Side-chain variants of an antibody Fv against a Campylobacter periplasmic protein

The starting design is an antibody Fv that sits across several strands and neighbouring loops of a periplasmic protein from Campylobacter. All structures here are computed models, and all binding outcomes are predictions drawn from them, not measurements.

Target sequence: MKYDNKEILYFPPLLSPQITINAGFNLYGKEKLAKYDPKPNARTITHKYYLRNLGEARKLENYFLSKQAMLKSFFIPSYKRDFLALDKQSAPIDAIDIQNTNGGYAVYNQSRFIFLPKYNFSTQIIDIRKDTKKDCEVMILKDTFKTDITADTLIMELINVRFDTDTFTLSKNGAVGYTTTLKFKEVFYE

Starting design: VH: QVQLQQPGAELVKPGASVKLSCKASGYDFERYYINWVKQRPGQGLEWIGNILNFDGFTNYNERFKSKATLTVDTSSSTAYMQLSSLTSDDSAVYYCARSDLDNYALKYWGQGTLVTVSA VL: EIVMTQAAPSVPVTPGESVSISCRSSKSLTNENGNTELYWFLQRPGQSPQLLIYRASNRYSGVPDRFSGSGSGTAFTLRISRVEAEDVGVYYCLQLEVLPYTFGAGTKLELK

The predicted pose of the binder on its target:
């Protein structure tokens, strides 16, 4: 699974994935914030995994080992519904109408990516623009999506990262399963 | 607040099947097991099995494997247990109970469904 | 399969007294991480079971501090100090170390 010659690690962290925003990164729409930071800090992301058996654990460990020595970046999904699409958008899709957040998405004005897991589709976000007539925001896509968009379409952010953990530690989880925590540092795409 | 909603009662005939529901309120992408527990009148508790809400991964008590089938509908946050080939021994209260993935403690319980198999 | 034994089917107690309820497992409930996967529940008359103690000795949120759990390996005790009327019901131990999960038969707490 790849986008733009980079691997995508699609391994859902079943214990609740979290995105930790570094200090200095400000969400647009906090209208009373007096300062503006045009170079937001790279995010630190912590994922907690529930691994149902040793096979799943070994698969994740092997991926961890394959990336650590290279310090190469790869993509991870956020595993969240990051964008709320409006209903009834007909293919082909070069732009997605999304819920108006009054510029909330504009805080991500660096190159960002999306992943639609149902369709194994990924693309870069070129721009997000306000459409005053429709009372929505419009996400301009680098690549064309060839299936209709509905309000139920799951759209995740896809984040360019490298590991920020140097050990893989496996913990027993009761009668079945194992847990591990992996940390990632965002690498801005260029 | 986590709430598990179960119907109060089901009246069924011997030899039939019944599908019991357990509707969880919650946030999208929460991941948990729904455990099913049987209690005959005046008797103790028996664990039937559980199901992961995320993808329907199941663990069964072998004693119930031919009796119970666990499924989940992620779009409605509802877990189901189908009991087949009902007999009077299946007359009981059936609870659902939710547990976390990293701590299996049965923290949240439904109010139970009383299944009565009329002979 | 792990057999959970609660030897006493009932325990009468006078309000204000302390009581101990025992549970034994046929195998150790301590896992490789040092956690002991033994749990205590109260089922009041007409109600669903409610969690009291998790991992042998930890009180669940909202449980009064007069409830305490102890034990490790194969022998466990739930202690209730200064028993109150609302403590009436059936107490179950549950093991979560080995599938299938198994309950003890229950110990009914009765006030005199």
């Amino acid at each position: 699974m790849k986008y733009d010659n980079k691997e995508i690690l699609y391994f859902p962290p079943l214990l609740s994935p979290q995105i930790t925003i570094n200090a200095g990164f400000n969400l647009y729409g906090k209208e009373k914030l007096a300062k503006y930071d045009p170079k937001p800090n790279a995010r630190t992301i912590t994922h907690k995994y529930y691994l149902r058996n040793l096979g799943e654990a070994r698969k994740l460990e092997n991926y961890f080992l394959s990336k650590q020595a290279m310090l190469k970046s790869f993509f991870i999904p956020s595993y969240k519904r990051d964008f709320l699409a409006l209903d009834k958008q007909s293919a082909p899709i070069d732009a997605i109408d999304i819920q108006n957040t009054n510029g909330g998405y504009a805080v991500y004005n660096q190159s960002r990516f999306i992943f639609l897991p149902k369709y194994n589709f990924s693309t870069q976000i070129i721009d997000i623009r306000k459409d005053t007539k429709k009372d929505c925001e419009v996400m301009i896509l680098k690549d064309t999506f060839k299936t209709d968009i509905t309000a139920d379409t799951l759209i995740m952010e896809l984040i360019n990262v490298r590991f920020d953990t140097d050990t893989f530690t496996l913990s027993k989880n009761g009668a079945v399963g194992y847990t591990t925590t992996l940390k990632f540092k965002e690498v801005f795409y260029e | 607040q986590v709430q598990l909603q179960q119907p109060g009662a089901e009246l069924v005939k011997p030899g039939a099947s019944v599908k019991l529901s357990c509707k969880a309120s919650g946030y999208d992408f929460e991941r948990y097991y729904i455990n099913w527990v049987k209690q005959r009148p005046g008797q103790g508790l028996e664990w039937i099995g559980n199901i992961l809400n995320f993808d329907g991964f199941t663990n069964y008590n072998e004693r119930f494997k031919s009796k119970a089938t666990l499924t989940v509908d992620t779009s409605s946050s509802t877990a189901y247990m189908q009991l087949s080939s009902l007999t009077s021994d299946d007359s009981a209260v059936y609870y659902c109970a939710r547990s976390d993935l990293d701590n299996y403690a049965l923290k949240y319980w439904g109010q139970g469904t009383l299944v009565t198999v009329s002979a | 399969e792990i057999v959970m034994t609660q030897a006493a089917p009932s325990v009468p107690v006078t309000p204000g007294e302390s009581v101990s309820i025992s549970c034994r497992s046929s195998k150790s409930l301590t896992n490789e991480n040092g956690n002991t996967e033994l749990y205590w529940f109260l089922q009041r008359p007409g109600q669903s079971p409610q969690l009291l103690i998790y991992r042998a000795s930890n009180r669940y949120s909202g449980v009064p501090d007069r409830f305490s759990g102890s034990g490790s390996g194969t022998a466990f005790t739930l202690r209730i100090s200064r028993v109150e009327a609302e403590d009436v019901g059936v107490y179950y131990c549950l093991q979560l170390e080995v599938l299938p999960y198994t309950f003890g038969a229950g110990t009914k707490l009765e006030l005199k």

Numbering is sequential along each chain. Binder residues are marked VH or VL, and unmarked residues belong to the target.

VH Leu101 lies against Leu14, Leu15 and Tyr50, while VH Tyr33 and VH Tyr104 hydrogen-bond to Tyr50. Arg52 forms a salt bridge with VH Asp55 and rests against VH Phe57. VL covers the stretch from Lys172 to Val176. Each round alters the best design so far, called the template.

Round 1 swaps VH tyrosine 33 to serine and VH phenylalanine 57 to isoleucine, and this form is predicted to grip the target less tightly. The original rings lie against Tyr50 and Arg52, respectively. The variant cannot be placed reliably, but losing aromatic surface and a hydrogen bond to Tyr50 is a plausible cause.

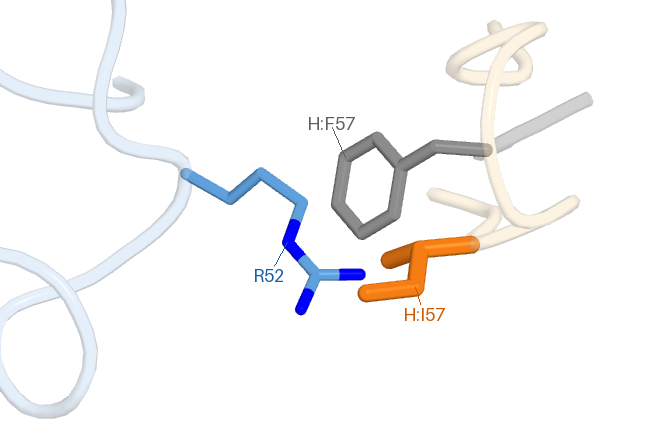
VH phenylalanine 57 to isoleucine beside Arg52, with the old side chain gray, the new one orange and the target blue. These views use one predicted model apiece and draw its polar contacts as dashes; only those that persist from model to model count as bonds in the text.

Round 2 changes VH leucine 52 to tyrosine and VL leucine 99 to glycine, and the variant is expected to lose affinity. In the template, VH Leu52 only grazes Arg52, whereas VL Leu99 covers Ala175 and Val176. Glycine may forfeit that nonpolar contact, though the new pose is uncertain and either swap could be responsible.

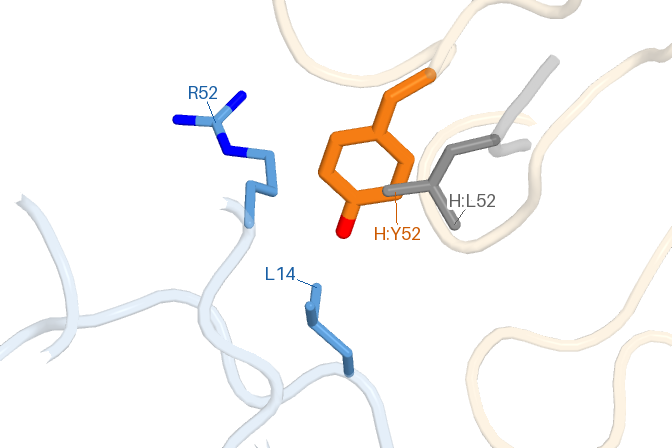
VH leucine 52 to tyrosine, near Leu14 and Arg52.

Once round 3 converts VH asparagine 59 to leucine and VH aspartate 102 to tyrosine, predicted binding becomes weaker. The asparagine skims Val176, and the aspartate rests on Leu15. Bulkier, less polar replacements may fit poorly, but no dependable pose confirms this.

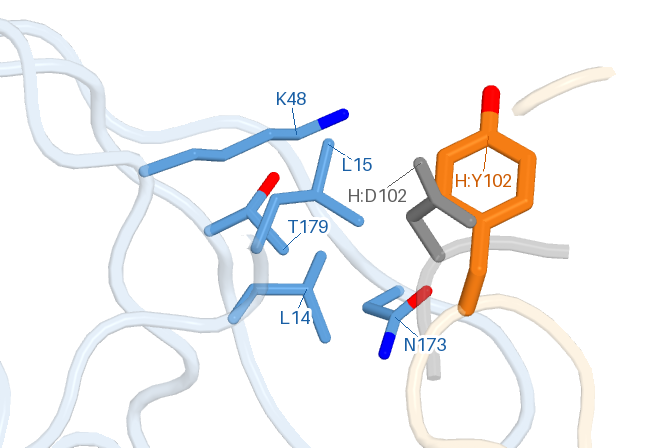
VH aspartate 102 to tyrosine, with Leu15, Lys48 and Asn173.

Round 4 swaps VH arginine 31 to tyrosine and VH leucine 101 to tryptophan, giving a looser predicted grip. Both original residues touch Leu14, and the leucine also meets Leu15 and Tyr50. Large rings might crowd this patch, although their placement is unresolved.

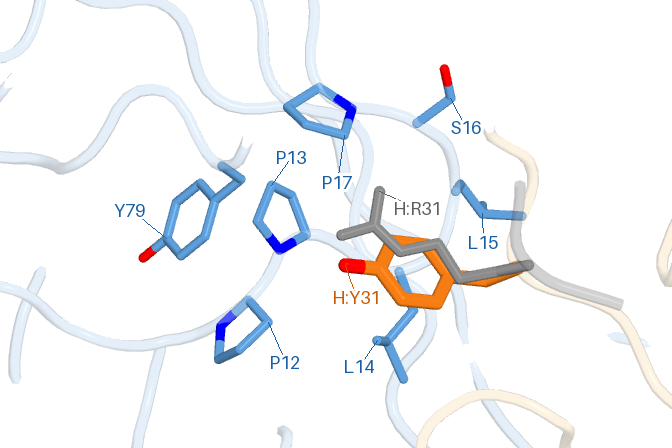
VH arginine 31 to tyrosine, laid onto the template's pose near Pro12 through Pro17 and Tyr79.

The round 5 variant, VL valine 98 to glutamate, is expected to keep about the template's affinity. The valine scarcely reaches Ala175, so this position may be peripheral enough to accept a charge. The glutamate's contacts are uncertain, and the swap is not retained.

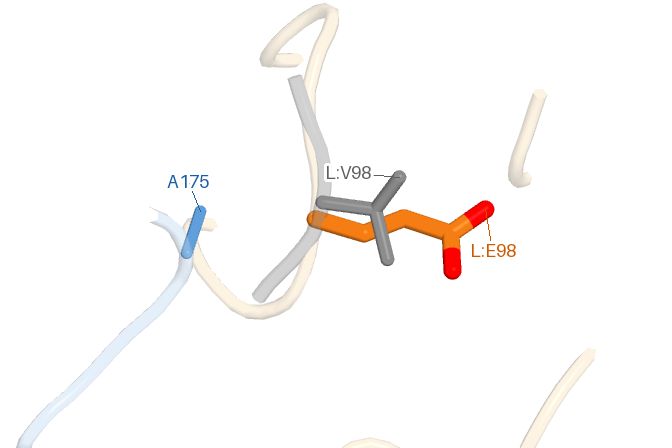
VL valine 98 to glutamate, beside Ala175.

With VH aspartate 28 to proline and VH phenylalanine 54 to tryptophan in round 6, modelled binding becomes neither clearly tighter nor weaker. VH position 28 has no lasting contact either way, and both rings at VH position 54 lie on Pro12. New contacts with Ser16 and Tyr79 may offset a lost backbone hydrogen bond to Ala175. The template stands.

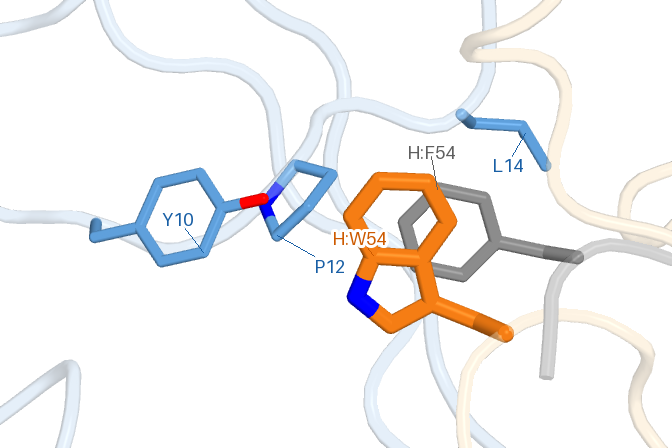
VH phenylalanine 54 to tryptophan, with Tyr10, Pro12 and Leu14.

In round 7, the VH asparagine 103 to histidine form is predicted to grip about as tightly as the template, which stays in place. The asparagine only brushes Asn173, suggesting there is little to lose, and the histidine cannot be positioned with confidence.

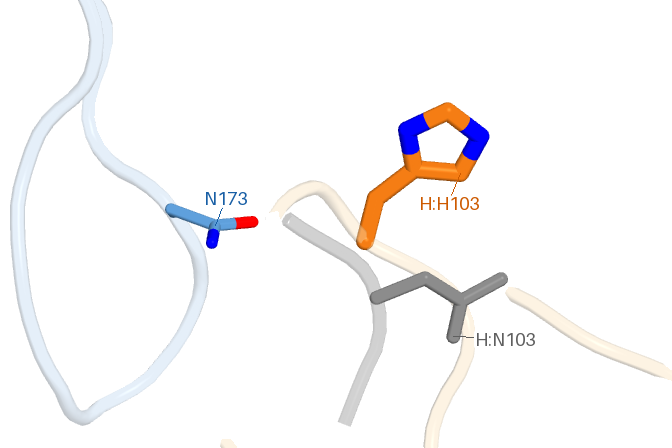
VH asparagine 103 to histidine, beside Asn173.

Round 8 changes VL asparagine 33 to arginine, and predicted affinity stays about the same. The asparagine touches Lys172 and hydrogen-bonds to its backbone, while the longer arginine touches Ser171 and bonds to Asn173. This looks like an even trade of polar contacts, and it is not carried forward.

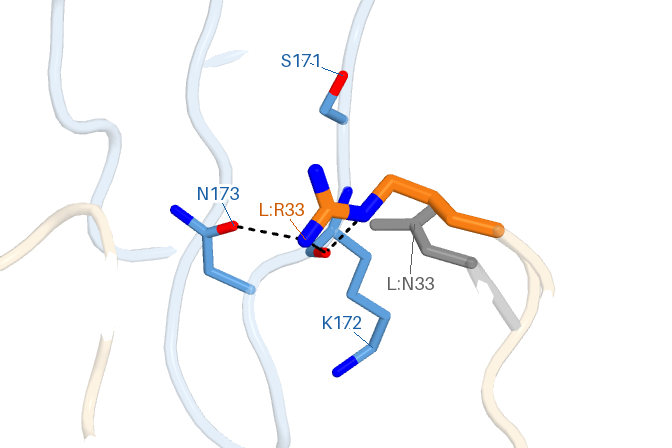
VL asparagine 33 to arginine, with Ser171, Lys172 and Asn173.

Once round 9 swaps VH aspartate 102 to serine and VH tyrosine 104 to leucine, computed binding is essentially unchanged. The aspartate contacts Leu15, and the tyrosine hydrogen-bonds to Tyr50 and the Val176 backbone. Leucine's side chain cannot make those bonds, so they may be dispensable, though a reliable pose is lacking. The starting design remains the template.

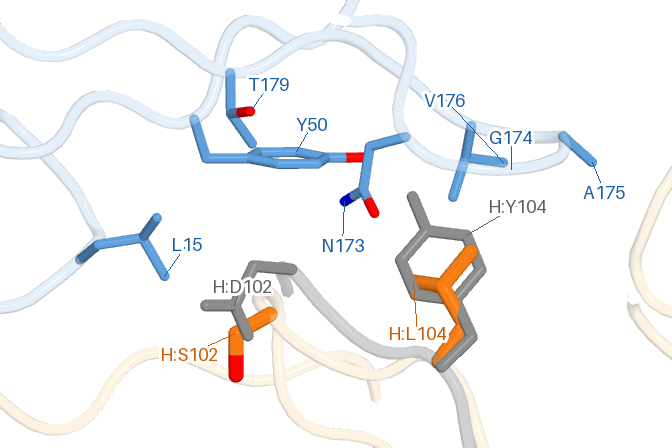
VH tyrosine 104 to leucine and VH aspartate 102 to serine, with Leu15, Tyr50 and Val176.

In round 10, the VL leucine 96 to asparagine form is predicted to grip the target more tightly. Both residues make the same backbone-to-backbone hydrogen bond with Ala175, so the contacts do not explain the gain. This variant becomes the template.

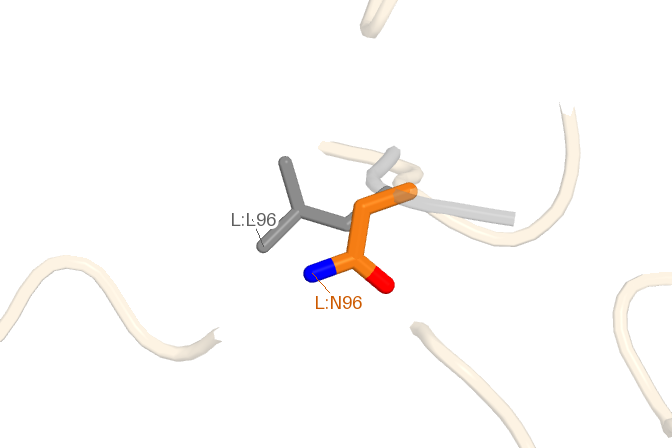
VL leucine 96 to asparagine, with no target residue close enough to draw.

The round 11 variant, VH leucine 101 to methionine, is expected to lose affinity. Leucine nestles among Leu14, Leu15 and Tyr50. Methionine's placement is unclear, but since it is also nonpolar, leucine's compact, branched shape probably matters here.

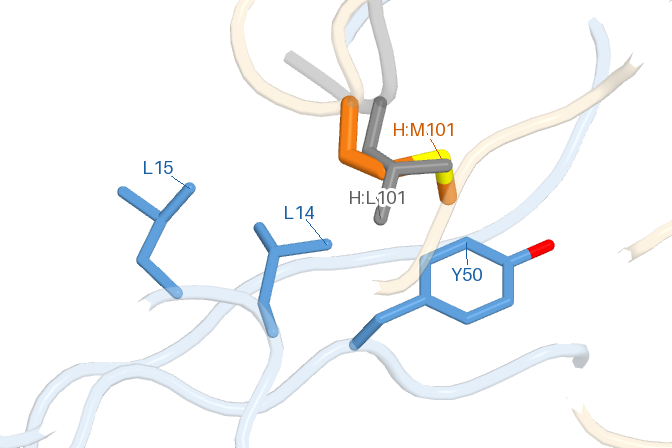
VH leucine 101 to methionine, among Leu14, Leu15 and Tyr50.

Once round 12 converts VH arginine 31 to asparagine and VH tyrosine 104 to proline, the Fv becomes a tighter predicted binder. The arginine hydrogen-bonds to the backbones of Leu14 and Ser16, and asparagine keeps the Leu14 bond. The tyrosine, which in this template bonds to the backbones of Asn173 and Val176, gives way to a proline that simply rests on Asn173. Elsewhere, VL Glu97 gains a salt bridge with Lys172, and VH Leu101 loses touch with Leu14. Proline may stiffen the loop in a useful shape, but this round cannot apportion credit. Both swaps enter the template.

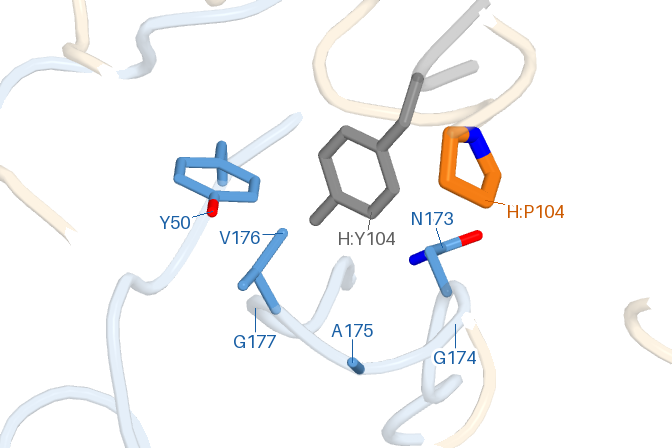
VH tyrosine 104 to proline, with Tyr50 and Asn173 through Gly177.

Round 13 swaps VL leucine 99 to phenylalanine, and the modelled grip tightens. Both side chains lie on Ala175 and Val176, but the broader ring may cover these small nonpolar residues better. Hydrogen bonds appear from VL Arg55 to Asn173 and between the backbones of VL Glu97 and Ala175, while VL Asn33 loses its bond to Lys172 and VL Tyr101 leaves Ala175. The swap is carried forward.

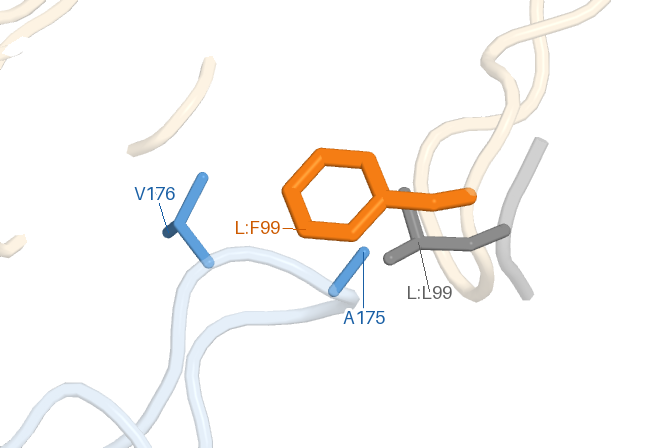
VL leucine 99 to phenylalanine, beside Ala175 and Val176.

Round 14 changes VH asparagine 31 to glutamine and VH leucine 52 to asparagine, and the variant is predicted to lose affinity. The longer glutamine bonds to the backbone of Pro13 instead of Leu14, while VH position 52 stays marginal. VH Phe54 loses Leu14, and VH Leu101 and VH Asp102 both lose Leu15, suggesting that the pair of swaps unsettles packing along this target loop.

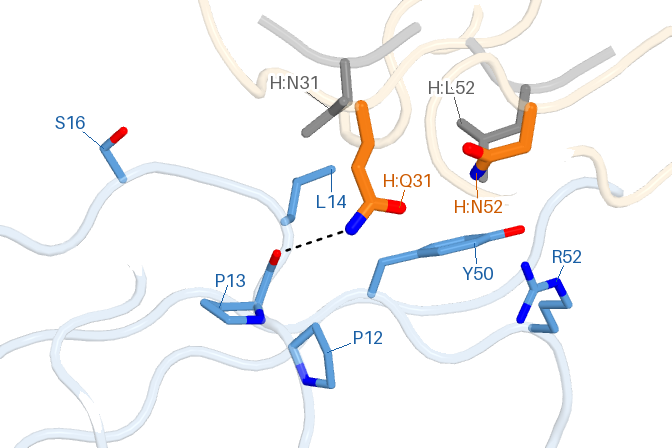
VH asparagine 31 to glutamine and VH leucine 52 to asparagine, with Pro13, Leu14, Tyr50 and Arg52.

With VH asparagine 31 to arginine and VH leucine 101 to proline in round 15, the Fv is expected to become a weaker binder. Arginine touches Pro13 without making the Leu14 backbone bond, and proline keeps Tyr50 but gives up Leu14 and Leu15. New contacts elsewhere, including a salt bridge from VH Asp28 to Arg81, apparently do not compensate.

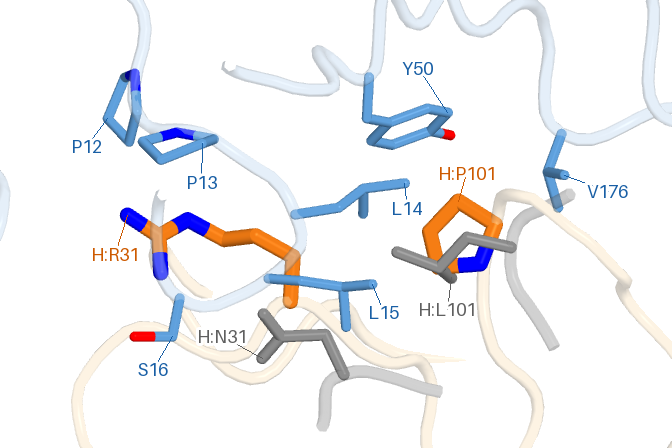
VH leucine 101 to proline and VH asparagine 31 to arginine, with Pro13, Leu14, Leu15 and Tyr50.

In round 16, the VH proline 104 to leucine form is predicted to grip far less tightly. Leucine keeps the Asn173 contact and adds Val176, and hydrogen bonds to Asn173 and Lys172 appear elsewhere, so the contacts do not account for the drop. Proline's value may lie in restricting the loop's backbone, which would also fit the similar showing of tyrosine and leucine in round 9.

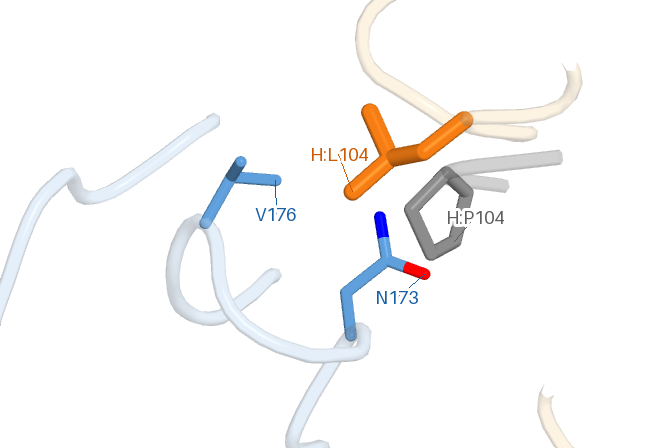
VH proline 104 to leucine, with Asn173 and Val176.

The round 17 variant, VH phenylalanine 54 to glycine, is expected to lose affinity. The ring covers Pro12 and Leu14, whereas glycine makes no sustained contact, and VH Asp102 shifts its packing from Leu15 to Lys48. Lost nonpolar contact is the likely cause, consistent with the tolerance of tryptophan in round 6.

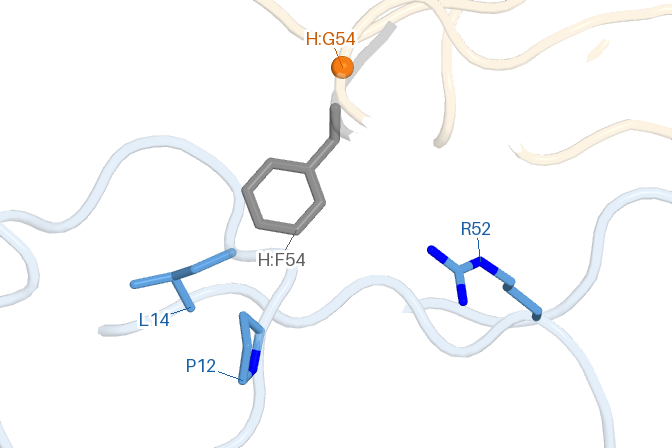
VH phenylalanine 54 to glycine, with Pro12, Leu14 and Arg52.

The best design overall is the template from round 13, which combines VH Asn31, VH Pro104, VL Asn96 and VL Phe99. It is predicted to bind far better than the starting design, and its interface is modelled with moderate confidence.

Final design: VH: QVQLQQPGAELVKPGASVKLSCKASGYDFENYYINWVKQRPGQGLEWIGNILNFDGFTNYNERFKSKATLTVDTSSSTAYMQLSSLTSDDSAVYYCARSDLDNPALKYWGQGTLVTVSA VL: EIVMTQAAPSVPVTPGESVSISCRSSKSLTNENGNTELYWFLQRPGQSPQLLIYRASNRYSGVPDRFSGSGSGTAFTLRISRVEAEDVGVYYCLQNEVFPYTFGAGTKLELK

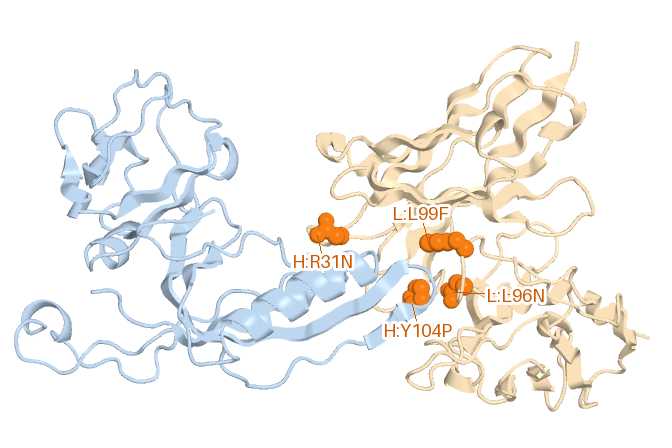
The whole final complex, with the target pale blue, the binder pale orange and the side chains that differ from the start as orange spheres.

Against this target, the predictions favor close coverage of two largely nonpolar patches. The patch formed by Pro12, Leu14, Leu15 and Tyr50 suits an aromatic ring at VH position 54 and leucine at VH position 101, while Ala175 and Val176 suit phenylalanine at VL position 99. Proline at VH position 104 is strongly preferred to leucine, and asparagine is preferred to leucine at VL position 96.

Around these patches, the models favor asparagine at VH position 31 for the Leu14 backbone, and aromatic rings at VH positions 33 and 57 for Tyr50 and Arg52, although that evidence comes only from paired swaps. In the final model, the acidic VH Asp55, VH Asp102 and VL Glu97 meet Arg52, Lys48 and Lys172, respectively. The predictions argue against stripping packing side chains down to glycine, replacing VH Leu101, or giving up VH Pro104 merely to add contacts.